The starting design is a 92-residue minibinder that lays its third helix across a DUF3846 domain-containing protein from Brevibacterium, with its first helix lending support.

Target: MNHTALRIDTDGTHRAVTIGSDDCLPRELGCDYIDCVVFTLTATAESIDVWVDDEGAFNQEANVLGTIALKEVCGTSATEYFAYQHVLYGPLLITGSGEELSSISEAAARAIASKLETYLNANL

Starting binder: MDEREELLRFVKERAENVAEEIAELGGDDPDDLLERLKKQWEEWIELEKSDLDDAQVLEKAVLILAALSKIERLIKRKKRRRKRKKRKRRKR

A model of the two together, with the target as the first chain:
């Protein structure tokens, strides 16, 4: 079963990728151990899974724009967001949330990509 | 109090907490951790004085927070008895 994920690289670029199974997540991220951070989008109450390198803080760049985009779609102030969430490191791989691997919804992917583009355009 | 001022205060408080953690750690490595922290204090001072817009302030604040989080993780690794395989999953 193929699923669509949103990939966000540390330079803020993004693309859709196809994931065939849970085994593909570590390969796509390029690491041995992965971690999952769950977010809930304010506008839709939809949950998403953000997959990252579990050791990313030690050997990867901070994903500044990806972190900011996720903060924005959660609809909270930066202070409130960072009281409970950490900066994410390395490439991000975003899927739907659930007991089994699922595709990110088209709406969630568009919302996140829209926020990324806003910050990419501002920083040129 | 506006969002910029709140964010800068939050980052400052986070750096102060890291400074306390370094002081409590002791041992031979505190000088390296203190140097990493000092670098982030300097970044914070420059950010507070800057004329940057809110988006740029947020971006730089996130960079400082990332560096502080890295120092915190290094402190935790030094406190442990070398159980490198253990990882903590963040809660929502």
């Amino acid at each position: 079963m193929n699923h669509t994920a949103l990939r966000i690289d540390t330079d803020g670029t993004h693309r859709a990728v196809t994931i065939g199974s849970d085994d593909c997540l570590p390969r796509e991220l390029g690491c041995d151990y992965i971690d999952c951070v769950v977010f809930t989008l304010t506008a839709t109450a939809e949950s998403i899974d953000v997959w990252v390198d579990d050791e990313g803080a030690f050997n990867q760049e901070a994903n500044v724009l990806g972190t900011i985009a996720l903060k924005e779609v959660c609809g909270t102030s930066a202070t409130e967001y960072f009281a409970y969430q950490h900066v994410l490191y390395g490439p991000l791989l975003i899927t739907g949330s659930g007991e089994e691997l699922s595709s990110i919804s088209e709406a969630a992917a568009r919302a996140i990509a829209s926020k990324l583009e806003t910050y990419l355009n501002a920083n040129l | 109090m506006d969002e910029r001022e709140e964010l800068l205060r939050f980052v400052k408080e986070r750096a102060e907490n890291v400074a306390e953690e370094i002081a409590e750690l002791g041992g031979d490595d505190p000088d390296d951790l203190l140097e990493r922290l000092k670098k982030q204090w300097e970044e914070w001072i420059e950010l507070e004085k800057s004329d940057l817009d809110d988006a740029q302030v947020l971006e730089k604040a996130v960079l400082i927070l990332a560096a502080l989080s890295k120092i915190e993780r290094l402190i935790k690794r030094k406190k442990r008895r070398r159980k490198r395989k253990k990882r903590k999953r963040r809660k929502r």

Binder L58, V62 and L65 cover a hydrophobic patch formed by target V64, I68 and F82. Further along helix 3, A66 meets target V87 and Y89, while R73 and R77 rest against target F58. All structures and binding effects here are computed from a model's assessment of the interface, not measured. Each variant is compared with the parent sequence, the best design so far.

## Variant 1

For binding, is R87→E/R90→H an upgrade or a downgrade?

Prediction: Neither; a sideways move. These binder tail positions make no lasting target contact before or after, so the parent sequence stays.

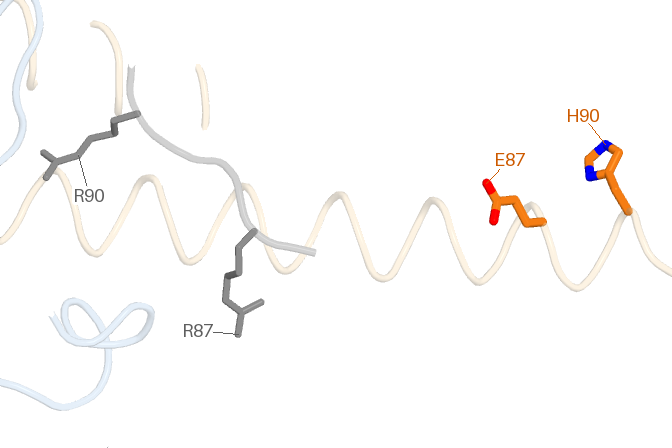
R87→E/R90→H, with old side chains gray and new ones orange; target residues, blue elsewhere, are too distant to draw. Only one of the repeated predictions is pictured each time, with dashes for its possible hydrogen bonds; a bond that most other predictions lack is treated as absent in the text.

## Variant 2

Does L58→Q/K88→L/R92→Q strengthen the binder's hold?

Prediction: No, binding gets far weaker, and the binder cannot be placed reliably. Of the mutated residues, only L58 has a steady partner beforehand, target I68. A polar amide probably suits that greasy spot poorly, though the tail mutations could contribute.

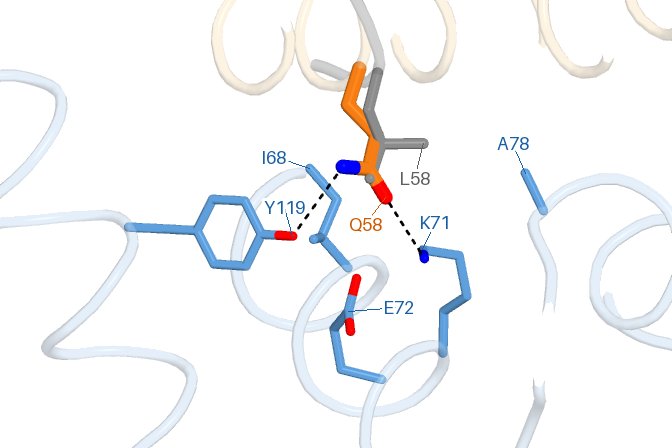
L58→Q beside target I68, K71 and Y119.

## Variant 3

Does A55→L/K70→R retain, exceed or fall short of the parent sequence's binding?

Prediction: It exceeds it, and both mutations are kept. Binder position 55 touches target Y119 either way. Where K70 only grazes the surface, R70 hydrogen-bonds to the backbone of target A57 and Q60 and lies against A57 and Y89. Arginine's broad guanidinium group can bridge carbonyls, which may explain the gain.

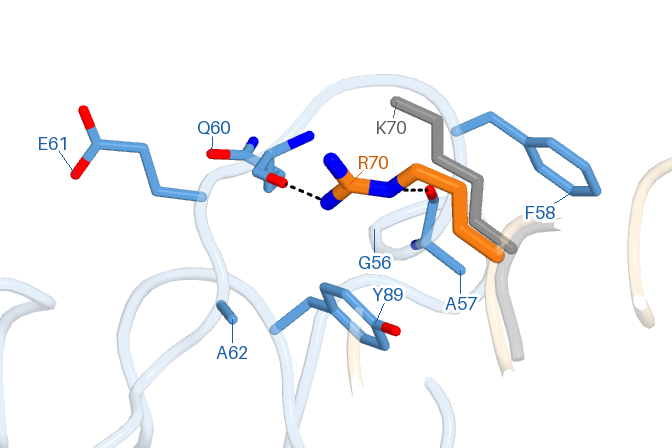
K70→R among target A57, Q60 and Y89.

## Variant 4

Does L55→A make the association less stable?

Prediction: No, stability is about the same. Alanine still reaches target Y119, and this reversal points to R70 as the source of the previous gain. The parent sequence keeps L55.

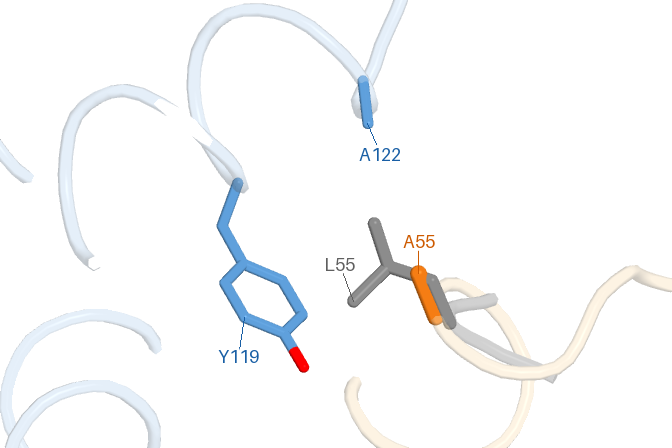
L55→A beside target Y119 and A122.

## Variant 5

Does A66→M/R73→N/R77→L bind more tightly than the parent sequence?

Prediction: No, far less tightly, with no dependable binding arrangement. Binder A66 sits against target V87 and Y89, where methionine may not fit. Both replaced arginines touch target F58, however, so the blame cannot be assigned.

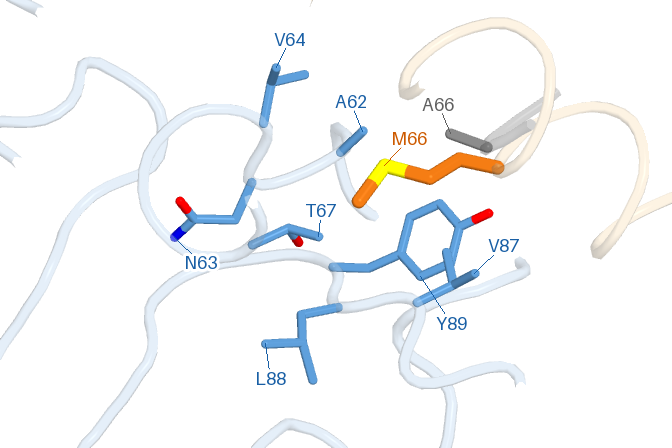
A66→M among target A62, V87 and Y89.

## Variant 6

Is R14→M/R73→Q an upgrade or a downgrade for binding?

Prediction: A downgrade. Methionine cannot make R14's hydrogen bond to the target F82 backbone. Binder Q73 keeps target F58 but loses A57, and binder R70 slips off target Y89. Any of these losses could matter.

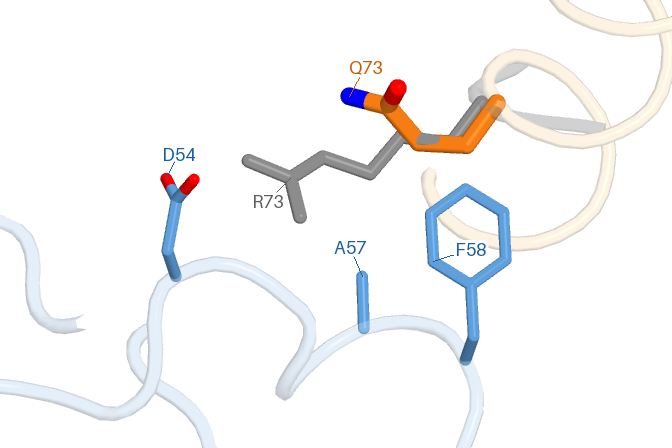
R73→Q near target D54, A57 and F58.

## Variant 7

Does R70→M/L74→I strengthen the grip on the target?

Prediction: No, it weakens greatly. Binder M70 gives up the hydrogen bonds to target A57 and Q60, and I74 only brushes target F58, which leucine contacts well. Lost polar anchoring and looser packing may both contribute.

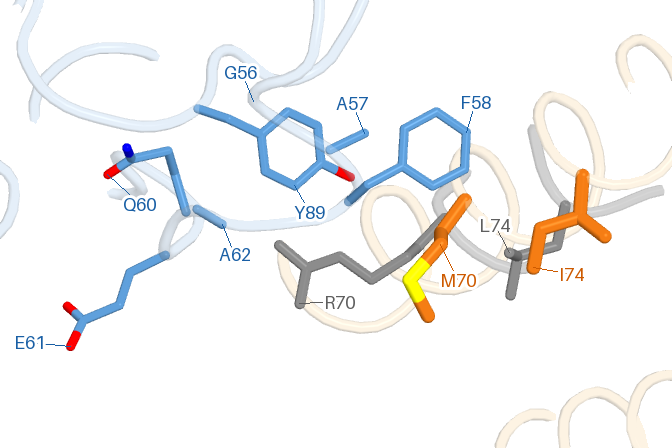
R70→M/L74→I near target A57, F58, Q60 and Y89.

## Variant 8

Does A66→F/L74→G match, exceed or fall short of the parent sequence's binding?

Prediction: It falls far short, and no trustworthy complex emerges. Phenylalanine probably crowds target V87 and Y89, while glycine removes a side chain that meets target F58 and may loosen the helix.

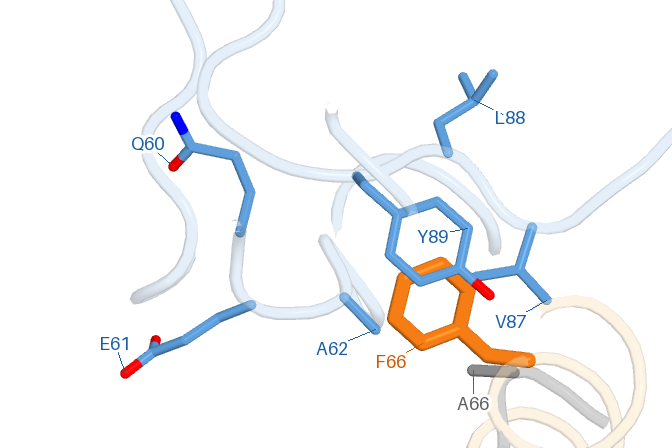
A66→F laid onto the parent sequence's pose, near target A62, V87 and Y89.

## Variant 9

Does A66→V alone make the association less stable?

Prediction: Yes, much less stable, again without a reliable placement. Binder A66 lies close enough for a backbone hydrogen bond with target Y89. Even valine's modest, branched bulk seems to prevent that approach.

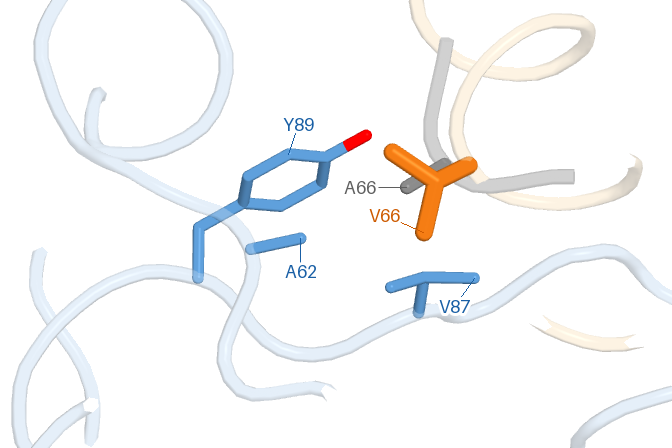
A66→V beside target A62, V87 and Y89.

## Variant 10

Does E59→I bind more tightly than the parent sequence?

Prediction: Yes, more tightly, and it carries forward. In the parent sequence, E59 only skims target V64, I68 and N123. Isoleucine settles against target V64, L65 and L124, plausibly a better match for these nonpolar neighbours than a carboxylate.

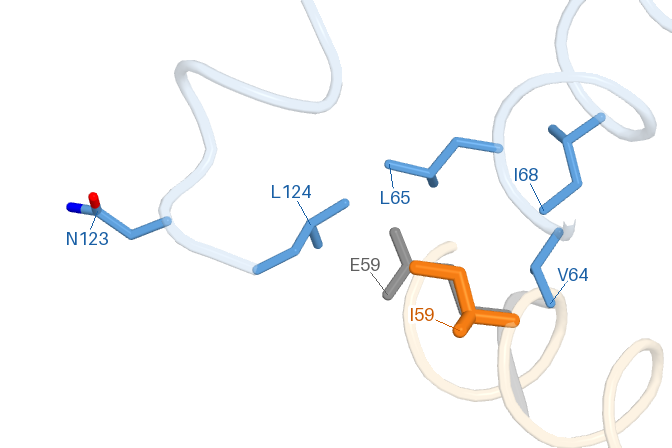
E59→I among target V64, L65, I68 and L124.

## Variant 11

For binding, is L7→F/R70→K a step up or down?

Prediction: A large step down, leaving the binder's position uncertain. Lysine probably cannot reproduce R70's bridge between target A57 and Q60. Yet the starting design docks with K70, so enlarging binder L7, beside target A78, may also hurt.

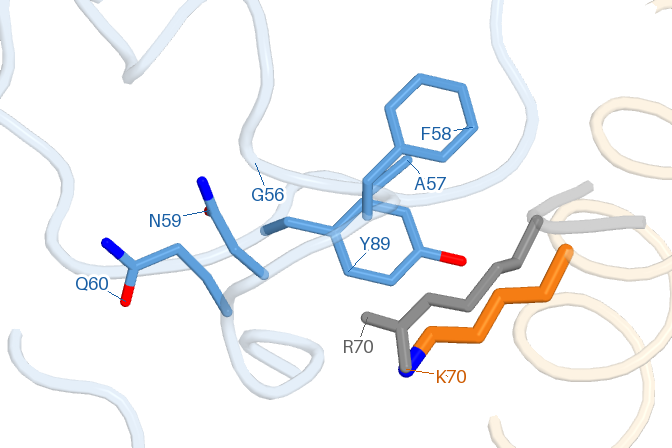
R70→K near target A57, Q60 and Y89.

## Variant 12

Does Q56→K/L58→M/S69→G strengthen the binder's hold?

Prediction: Yes, and all three are kept. Binder K56 rests on target L124, M58 reaches target E72 as well as I68, and G69 only grazes target Y89. The binder also shifts: its R4 forms a salt bridge with target D11, while its F10 leaves target T79, F82 and A83. No single mutation can claim the gain.

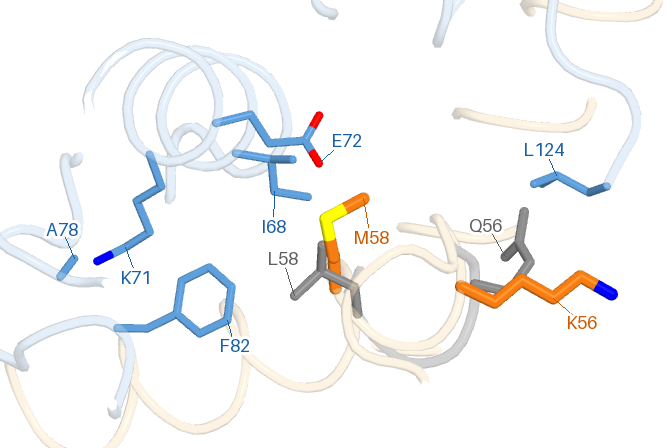
Q56→K/L58→M near target I68, E72 and L124.

## Variant 13

Does R73→A retain, exceed or fall short of the parent sequence's binding?

Prediction: It retains it. Alanine loses target A57 but still touches F58, suggesting that the long charged side chain is dispensable here. The parent sequence keeps R73.

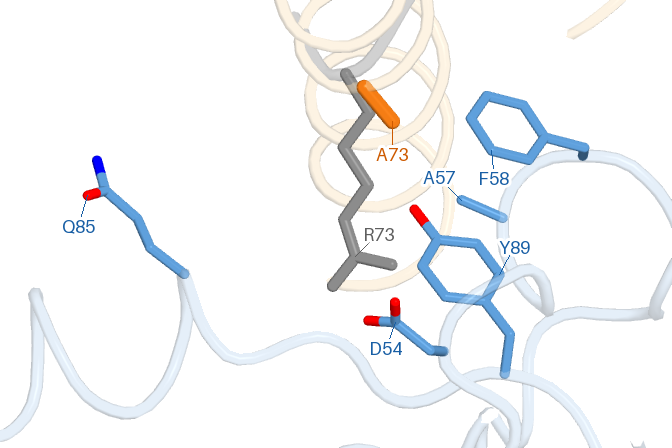
R73→A near target D54, A57 and F58.

## Variant 14

Does L63→E destabilize the association?

Prediction: No, it becomes more stable, and E63 is adopted. Glutamate makes less contact with target V64 than leucine does, so local contacts do not explain the gain. The binder shifts again, losing R4's salt bridge and returning F10 to target T79, F82 and A83, perhaps a better seating.

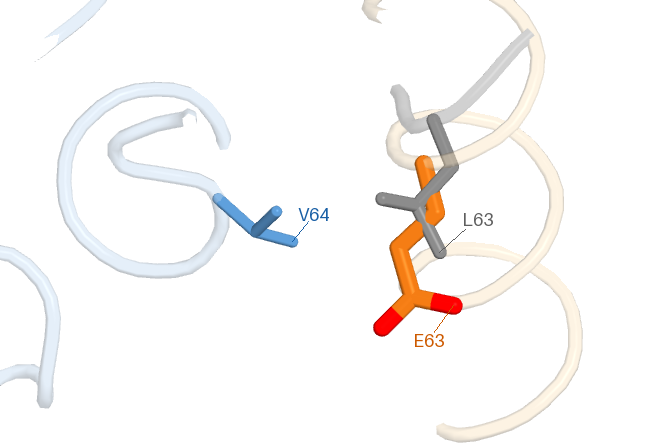
L63→E beside target V64.

## Variant 15

Does D2→T/P30→R/A66→G bind more tightly than the parent sequence?

Prediction: Yes, and all three carry forward. Binder positions 2 and 30 have no lasting target contact either way. G66 gives up alanine's packing but keeps the backbone hydrogen bond with target Y89, while binder M58 and I59 gain target Y119. Glycine may let the helix settle closer, though its effect is not isolated.

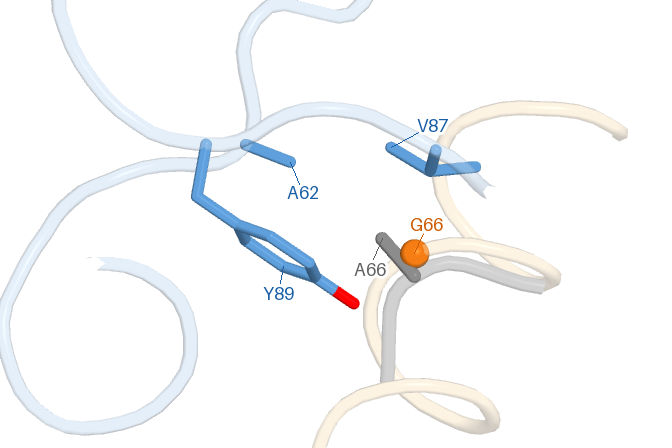
A66→G beside target A62, V87 and Y89.

## Variant 16

Is G69→Y/R73→D/R89→I an upgrade or a downgrade for binding?

Prediction: A large downgrade. Binder Y69 gains target H86, V87 and a hydrogen bond to the F82 backbone, but the binder shifts and its R14 loses that same partner. Binder D73 loses arginine's bond to the target D54 backbone, and binder I89 lets go of target Y33. Crowding by tyrosine and repulsion between the aspartates are both plausible causes.

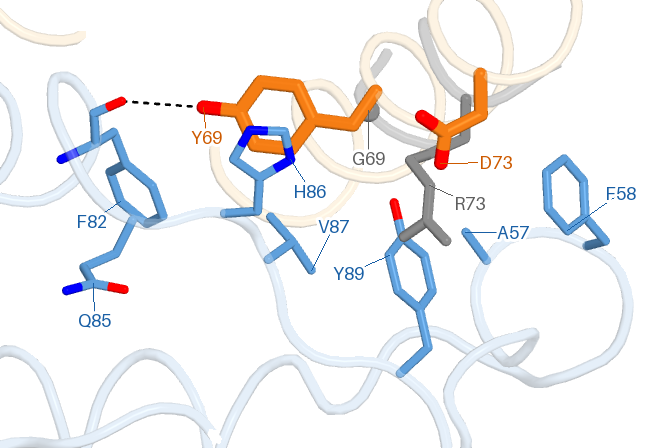
G69→Y/R73→D near target F58, F82, H86 and V87.

## What the target wants

The best design is variant 15, predicted to bind far better than the start, with a confidently modelled interface.

Final binder: MTEREELLRFVKERAENVAEEIAELGGDDRDDLLERLKKQWEEWIELEKSDLDDLKVMIKAVEILGALGRIERLIKRKKRRRKRKKRKRRKR

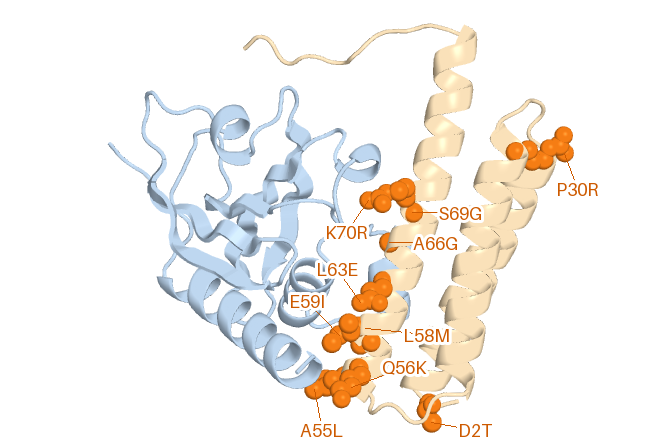
The final complex, with the target pale blue, the binder pale orange and side chains that differ from the start as orange spheres.

The predictions favor a helix with nonpolar side chains at binder positions 58, 59 and 62, covering the patch around target V64, I68 and Y119. Position 66 should be tiny, glycine or alanine, to approach target Y89, and position 70 does best with arginine bridging the backbone of target A57 and Q60. Binder F10 and R14 on target F82, and binder L74 on target F58, appear to support this core, though none is tested alone.

Binder positions 55 and 73 tolerate alanine, and 63 prefers glutamate to leucine. The clearest thing to avoid is bulk at 66. On the less certain evidence of combined mutations, the predictions also disfavor a polar residue at 58, replacing R70, and pairing a large residue at 69 with an acid at 73.